Our target is arsenate reductase, and this is the chain we work with: MIVYGIPNCNTVKKAMTWLTDNGFKPEFHNFKKSGITAAKLHEWCAVFGWEKVLNKKGTTWRTLSPEQQAAVVDEESAVQLLLETTSAIKRPIVEVDDKAVLISFDEAQYQSVLK

The starting design, a 94-residue minibinder, has this sequence: NEQLERARRRFQRMSRRERRMMKEMLKMQASMLRKMISRLLQLVAQLRQRLQQGGLGGRERRQVQMQLQMAKRQFKMVVGMAHFVAAQIRLLSQ

In silico complex, binder last:
Amino acid sequence: MIVYGIPNCNTVKKAMTWLTDNGFKPEFHNFKKSGITAAKLHEWCAVFGWEKVLNKKGTTWRTLSPEQQAAVVDEESAVQLLLETTSAIKRPIVEVDDKAVLISFDEAQYQSVLK
Amino acid sequence: NEQLERARRRFQRMSRRERRMMKEMLKMQASMLRKMISRLLQLVAQLRQRLQQGGLGGRERRQVQMQLQMAKRQFKMVVGMAHFVAAQIRLLSQ
């Protein structure tokens, strides 16, 4: 089990706490420190849709110019932005057996998918 | 990955026009698989809620539990299909 995200994010902390409390031992991937591949981003977009993988509610997205925001219209343009601006990736992403199964944190969804 | 290698060999035999058409078909498949994932998550949530609310007889409760396990298996399968489709799209983009 691998959890992708940023360690200082409250949602990531909630997910990691729930996982450890429920007997999981997730490996953590800090994509601000270790980066992320285009292949991984495309896999996540295939499961969740690029609109869910792109975090438009954060300050990272809001600080982009209107031209930069308008340029993001599909999976390819979203992936290009996210490769250069990993703080705009919706987090955490939970992978089991190299397959993304959960995005963000919702306790009921985690219980339904993981238990 | 043997399935992905078989897809790679199949794509290499295609013309550029055929690969382009295949890529568009795979993108439509990915969209459909995402909708299936969303529906399966909703079904799993509904079945869990039904078990939590009570009022089910023993036989009915066992049937709902079986439906929940089947929905979870279908969810895992469809997620796996979405990952495979994504990998194929990337092969056609090289």

The site combines two helical stretches of the target, from Ala38 to Phe48 and from Gln109 to Leu114, with the strand and loop residues from Val96 to Val101. It offers hydrophobic side chains such as Val47, Val101 and Val113, bordered by charged and polar ones such as Glu43, Lys99 and Ser112. The binder faces it with helices 2 and 3.

Every structure and binding outcome here is a computed prediction, with no experimental measurement behind it. We compare each mutant with the parent sequence, meaning the best design up to that point.

We begin with V79L. The binder's Val79, on helix 3, packs against target Val47. Predicted affinity falls sharply, and the model no longer places the binder with confidence. Leucine is just as hydrophobic as valine but reaches farther, so the space here may be too tight for it, although without a reliable structure that remains a guess.

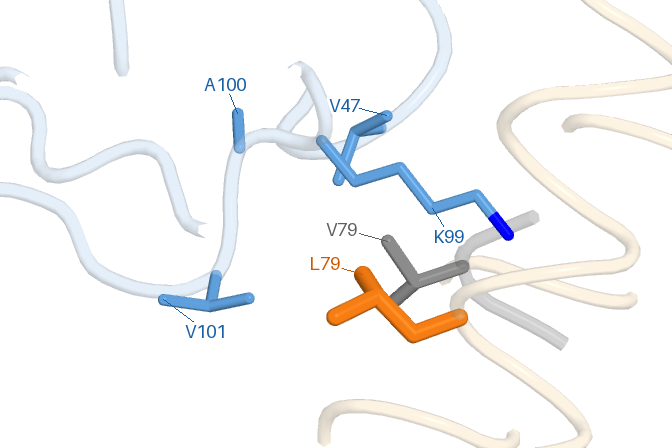
V79L beside target Val47, Lys99, Ala100 and Val101, with the old side chain in gray, the new one in orange and target residues in blue. Dashes in these pictures mark polar contacts in a single prediction; the description keeps to bonds found in a majority of the models.

Next is R48L, on helix 2, where the binder's arginine hydrogen-bonds to target Gln111 and Ser112 and packs against them. Predicted binding is essentially unchanged. Leu48 gives up the hydrogen bonds but keeps the packing and extends it to target Ala108. Elsewhere, binder Ser38 bonds to target Lys52 and binder Leu41 meets target Gln109, while the binder's Val79 and Arg90 lose target Val47 and His42, respectively. Gains and losses may simply cancel.

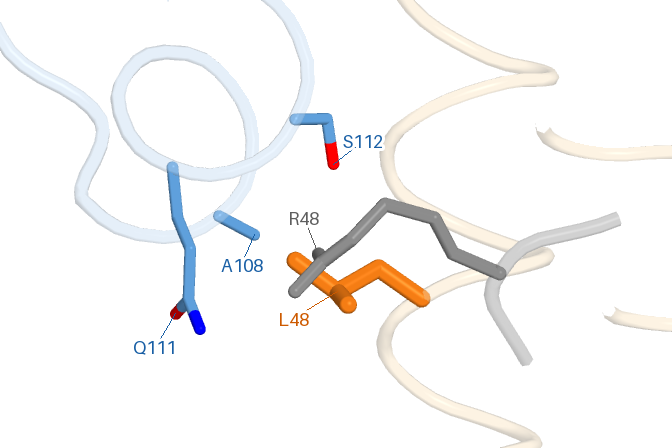
R48L with target Ala108, Gln111 and Ser112.

V79P again replaces the binder valine that rests on target Val47. This substitution is predicted to be strongly deleterious, and no dependable binding geometry emerges. Proline lacks the backbone NH that a helix needs, so it probably distorts helix 3. Together with the leucine result, this suggests that the position needs both a compact side chain and a regular backbone.

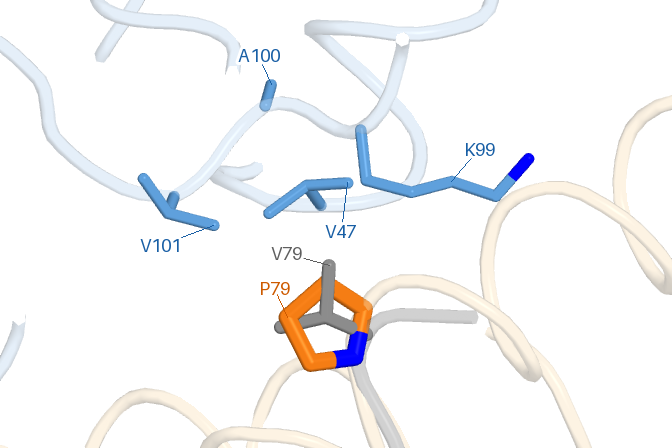
V79P with target Val47, Lys99, Ala100 and Val101.

One turn back along helix 3, we make K76F. The binder's Lys76 has no persistent contact with the target. The substitution is predicted to boost binding greatly, and this mutant becomes the parent sequence.

Phe76 packs against target Val96, Val101 and Val113. A cluster of valines has little to offer a charged lysine, whereas a phenyl ring can shield it from water, which is the likely source of the gain. The hydrogen bonds of helix 2 also rearrange. Binder Arg34 trades its packing on target Ala46 for bonds to the backbone of Cys45 and Ala46, and binder Arg48 gains a bond to the backbone of target Gln111 while losing that to Ser112.

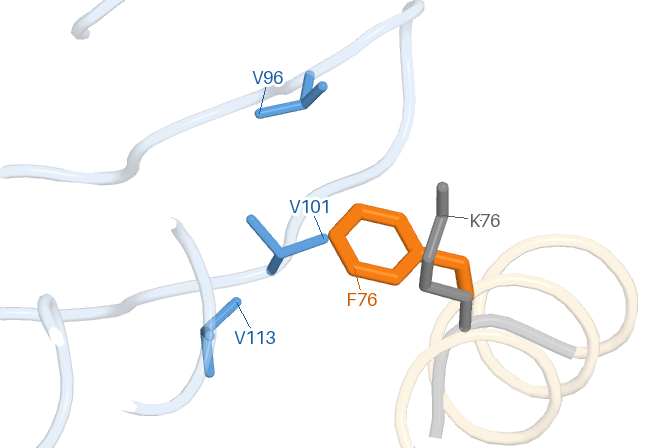
K76F with target Val96, Val101 and Val113.

Now take R34K. Besides those backbone bonds to target Cys45 and Ala46, the binder's Arg34 lies against target Val47, Phe48 and Gly49. With lysine, predicted binding is reduced. Lys34 touches only target Gly49. Farther away, binder Arg48 loses a bond to the backbone of target Lys115, binder Phe76 leaves target Val96, and binder His83 loses a bond to target Glu43. The charge is the same, so in this parent the difference may lie in how arginine's broad guanidinium group meets the carbonyls at the end of the target helix.

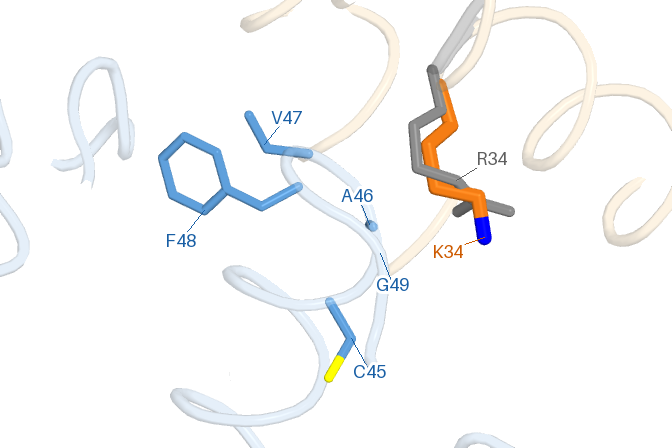
R34K with target Cys45, Ala46, Val47, Phe48 and Gly49.

For R48Q, the binder arginine being replaced bonds to the backbone of target Gln111 and Lys115, and packs on those residues and Ser112. The change is computed to be unfavorable. Gln48 still packs on target Gln111 and Ser112 but makes no hydrogen bonds. Binder Arg34 loses its backbone bonds and Phe76 loses target Val96, while the binder's Arg34, Leu41 and Gln49 pick up target Ala46, Gln109 and Ala108, respectively. With so much shifting, the contacts do not single out a cause.

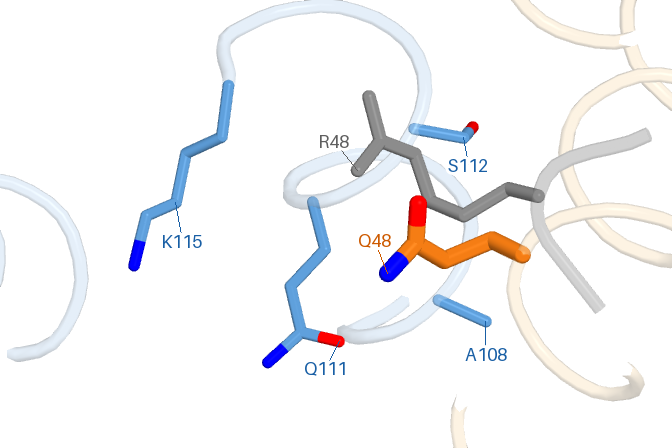
R48Q with target Ala108, Gln111, Ser112 and Lys115.

R48Y puts an aromatic ring in place of that same arginine, which spans target Gln111, Ser112 and Lys115. It is predicted to be neutral. Tyr48 hydrogen-bonds to target Gln111 and packs on Gln111 and Ser112, perhaps standing in for arginine, and binder Leu41 reaches target Gln109. Notice that binder Arg34 and Phe76 suffer the same losses as in the glutamine mutant, so those losses alone cannot explain that mutant's decline.

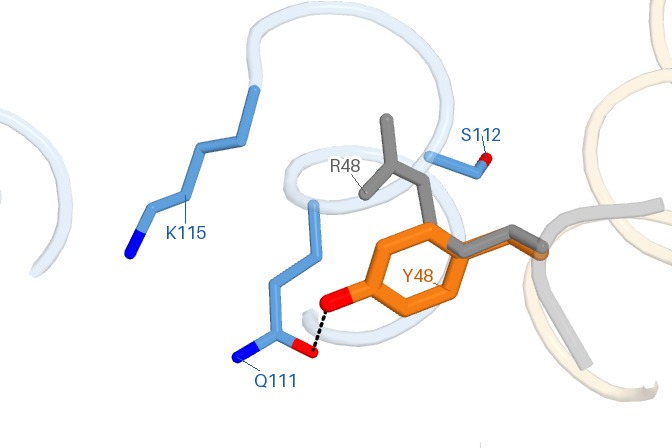
R48Y with target Gln111, Ser112 and Lys115.

Over on helix 1 is Q3E, at a binder glutamine with no lasting target contact. Predicted affinity stays about level. Glu3 does not engage the target either, and its added charge is presumably too remote to matter.

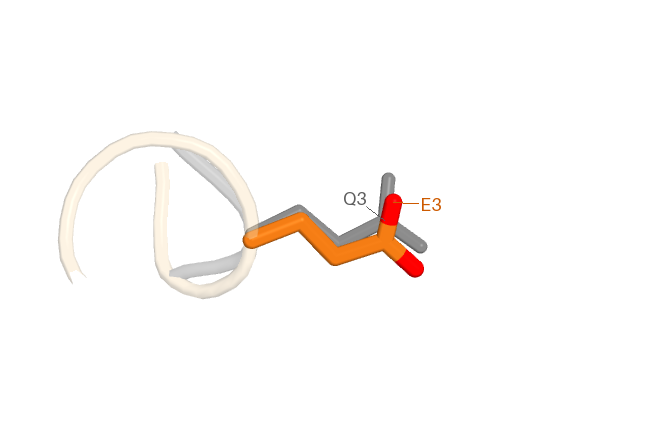
Q3E, with no target residue near enough to be drawn.

We return to helix 3 for H83Q. The binder's His83 hydrogen-bonds to target Glu43 and to the backbone of Asp98 and Ala100, and it packs on Glu43, Lys99 and Ala100. Predicted affinity rises, and the parent sequence is now K76F/H83Q.

Gln83 keeps the backbone bonds to target Asp98 and Ala100 and packs on Glu43 and Val47, though it no longer bonds to Glu43. Binder Phe76 adds a contact with target Lys99, while binder Arg34 loses its bonds to target Cys45 and Ala46. A flexible amide may meet the target backbone more comfortably than a rigid ring does. That is an inference, since the contacts alone show no obvious net gain.

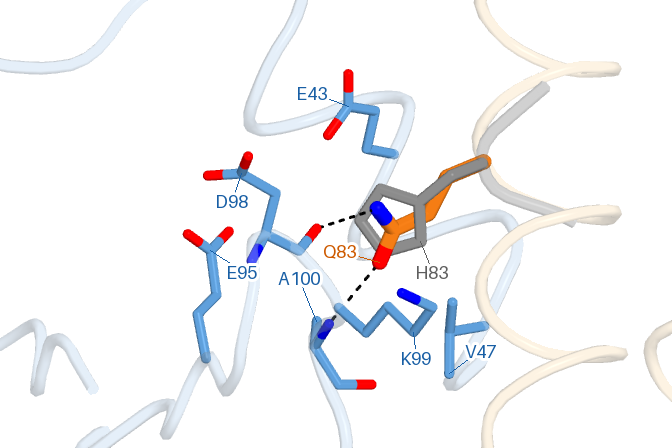
H83Q with target Glu43, Val47, Glu95, Asp98, Lys99 and Ala100.

Near the end of helix 3 comes R90Y, where the binder's arginine lies on target Ala38 and Ala39. Predicted binding is about the same. Tyr90 covers those alanines and also target His42. Binder Gln83 gains a bond to target Glu43, and binder Arg34 loses target Val47. This edge of the site seems content with either an arginine or a ring lying across it.

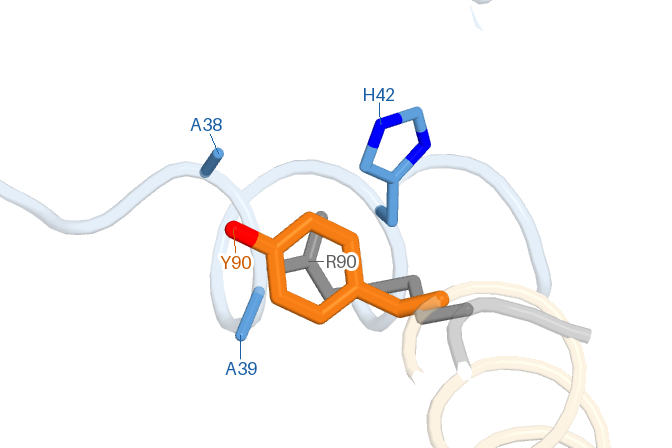
R90Y with target Ala38, Ala39 and His42.

In the current parent, binder Arg48 bonds to the backbone of target Gln111 and Ser112 and packs on Ser112 and Lys115. We shorten it with R48V. The substitution is computed to be neither favorable nor unfavorable. Val48 keeps only target Ser112, and binder Lys72 now touches target Val113. The arginine's bonds may be worth little here, since water competes well for exposed polar groups.

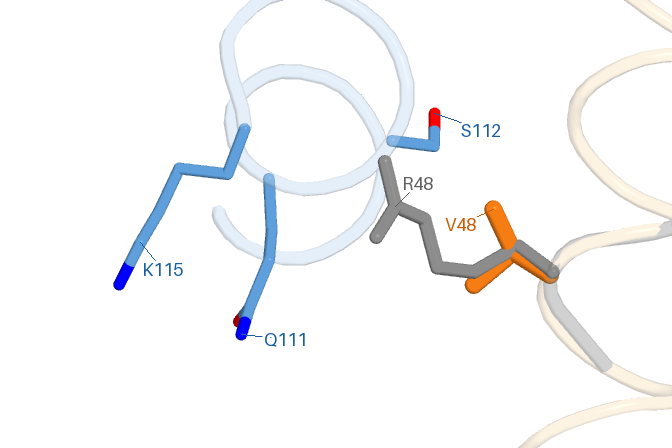
R48V with target Gln111, Ser112 and Lys115.

M36E changes a binder methionine that sits on helix 2 but makes no regular contact with the target. We see no real change in predicted affinity. Glu36 also stays clear of the target, which probably explains why a switch from hydrophobic to charged is tolerated.

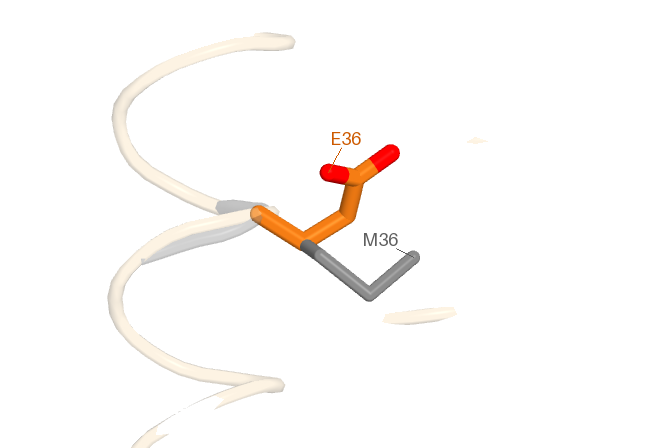
M36E, which has no target residue close enough to show.

With R34W, we replace a binder arginine that now only packs, against target Ala46, Val47 and Gly49. Tryptophan is predicted to be neutral. It merely grazes target residues 46 to 49, while binder Lys72 gains target Val113 and binder Gln83 bonds to target Glu43. A large ring apparently adds little when it finds no surface to settle into.

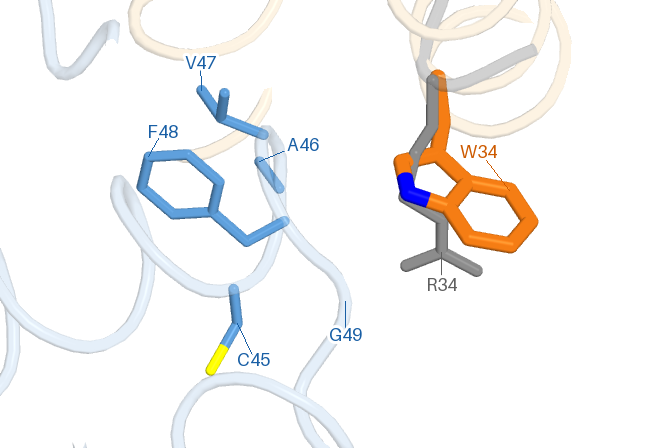
R34W with the target stretch from Cys45 to Gly49.

One turn along is I37T, at a binder isoleucine that packs on target Val47. Predicted binding is effectively unchanged. Thr37 hydrogen-bonds to the backbone of that same valine, and binder Val79 gains target Ala100. The mutant seems to exchange a hydrophobic contact for a polar one of similar value.

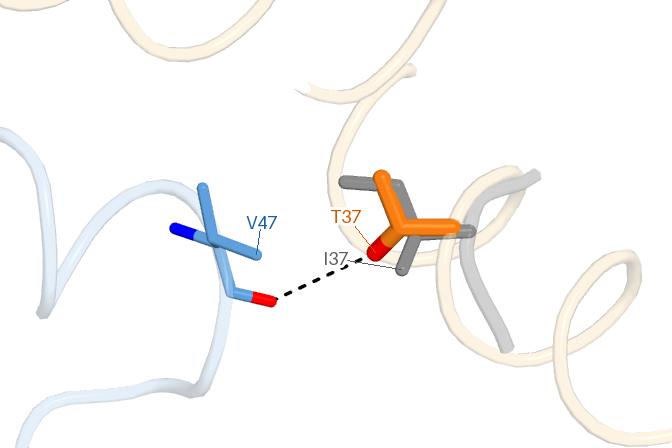
I37T with target Val47.

G80S adds a side chain on helix 3, where the binder's glycine only brushes target Lys99. Predicted affinity neither rises nor falls appreciably. Ser80 does pack against that lysine, but a small contact with a flexible surface residue probably buries too little to count.

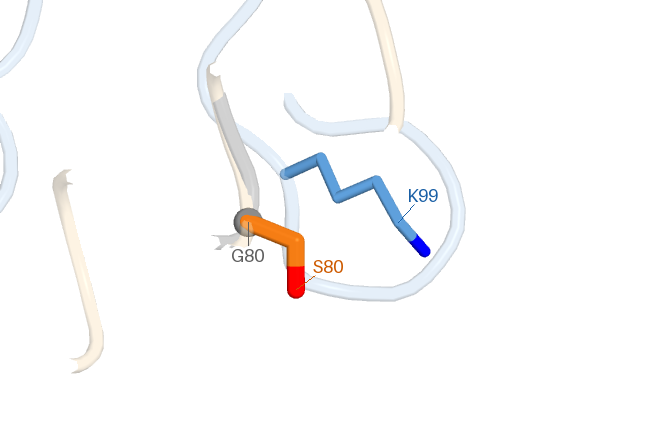
G80S with target Lys99.

R34E reverses the charge of the binder residue lying over target Ala46, Val47 and Gly49. The reversal is predicted to be neutral. Glu34 makes only glancing contact with target residues 46 to 49, so this parent appears to need no positive charge there. Lysine was tested when Arg34 still bonded to the target backbone, which may be why that milder substitution cost more.

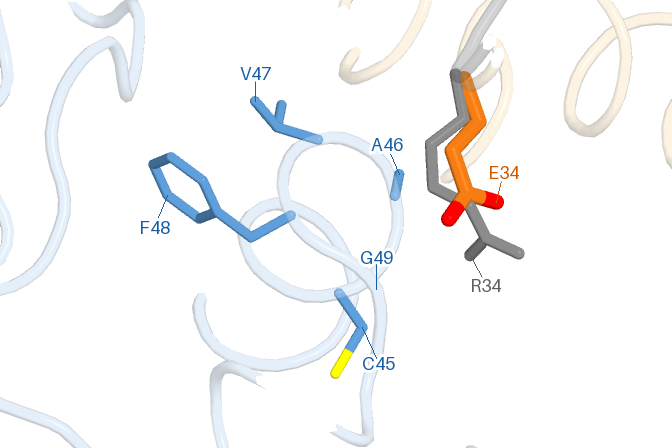
R34E with target Cys45, Ala46, Val47, Phe48 and Gly49.

We now try R48Q in the K76F/H83Q parent, where the binder's arginine bonds to the backbone of target Gln111 and Ser112 and rests on Ser112 and Lys115. This time, predicted binding is roughly unchanged. Gln48 packs only on target Ser112, binder Lys72 gains target Val113, and binder Arg34 loses target Val47 and Gly49. The same substitution was predicted to diminish binding before H83Q, so its effect seems to depend on the rest of the interface.

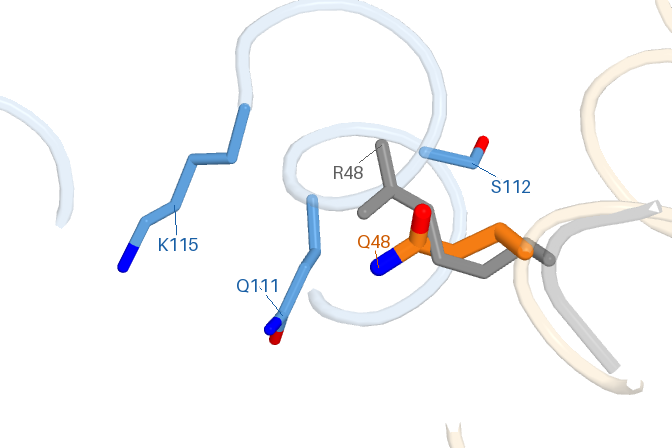
R48Q with target Gln111, Ser112 and Lys115.

R34Y offers a phenol ring in place of the binder arginine that touches target Ala46, Val47 and Gly49. The computed effect on binding is negligible. Tyr34 packs on target Val47, Phe48 and Gly49 and hydrogen-bonds to the backbone of Phe48. Yet it fares about as well as tryptophan and glutamate, which hardly touch the target, suggesting that this position contributes little in the present parent.

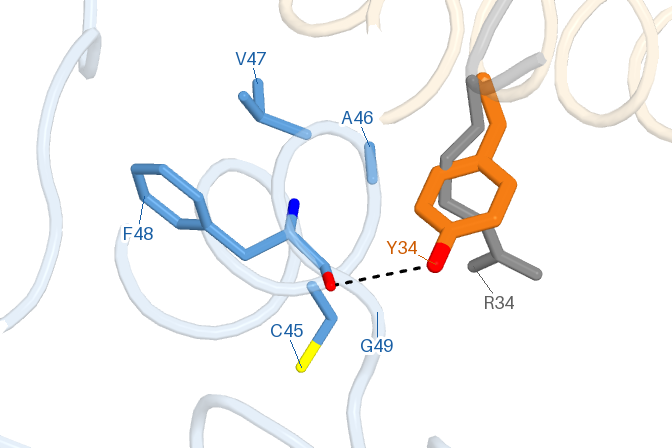
R34Y with target residues Cys45 through Gly49.

F75L trims a binder phenylalanine on helix 3 that packs against target Val101 and Val113. Leucine is predicted to be neutral. Leu75 keeps target Val113 but loses Val101, and binder Gln83 bonds to target Glu43. The binder's Phe76 and Val79 also cover target Val101 in the parent, which may make the ring at position 75 dispensable.

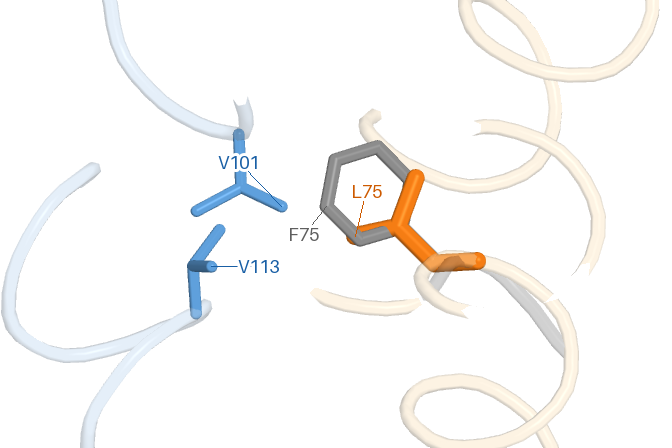
F75L with target Val101 and Val113.

The best design overall is therefore K76F/H83Q. Its interface is modelled with confidence, and its predicted binding is greatly improved over the starting design. Here is its sequence: NEQLERARRRFQRMSRRERRMMKEMLKMQASMLRKMISRLLQLVAQLRQRLQQGGLGGRERRQVQMQLQMAKRQFFMVVGMAQFVAAQIRLLSQ

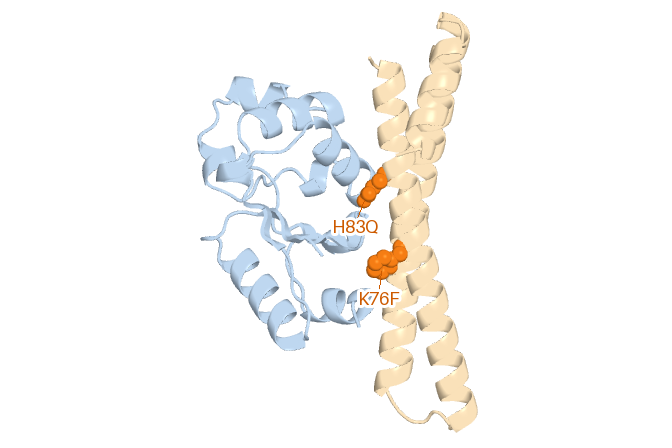
The final complex, with the target in pale blue, the binder in pale orange and the side chains that differ from the start as orange spheres.

So what does this target want? The predictions favor a binder whose helix 3 covers the exposed valines. Above all, they favor a large hydrophobic side chain at binder position 76, where phenylalanine lies on target Val96, Lys99, Val101 and Val113. At binder position 79 they favor a compact valine, fitted against target Val47, Lys99 and Val101. At binder position 83 they prefer glutamine to histidine, bonding to the backbone of target Asp98 and Ala100. Binder position 75 takes either phenylalanine or leucine against target Val113.

Around that core, the predictions are more permissive. Binder Val44 on target Ser112 and binder Lys72 at the backbone of target Lys115 belong to the interface but were never varied. Binder positions 34, 37, 48, 80 and 90 accept other side chains one at a time, though extra contacts there bring no predicted gain, and neither does adding charge away from the target.

The predictions argue most strongly against leucine or proline at binder position 79, and against leaving a lysine at 76 beside the target's valines. They also suggest caution with lysine at binder position 34 and glutamine at 48, each of which reduced predicted binding while position 83 was still histidine.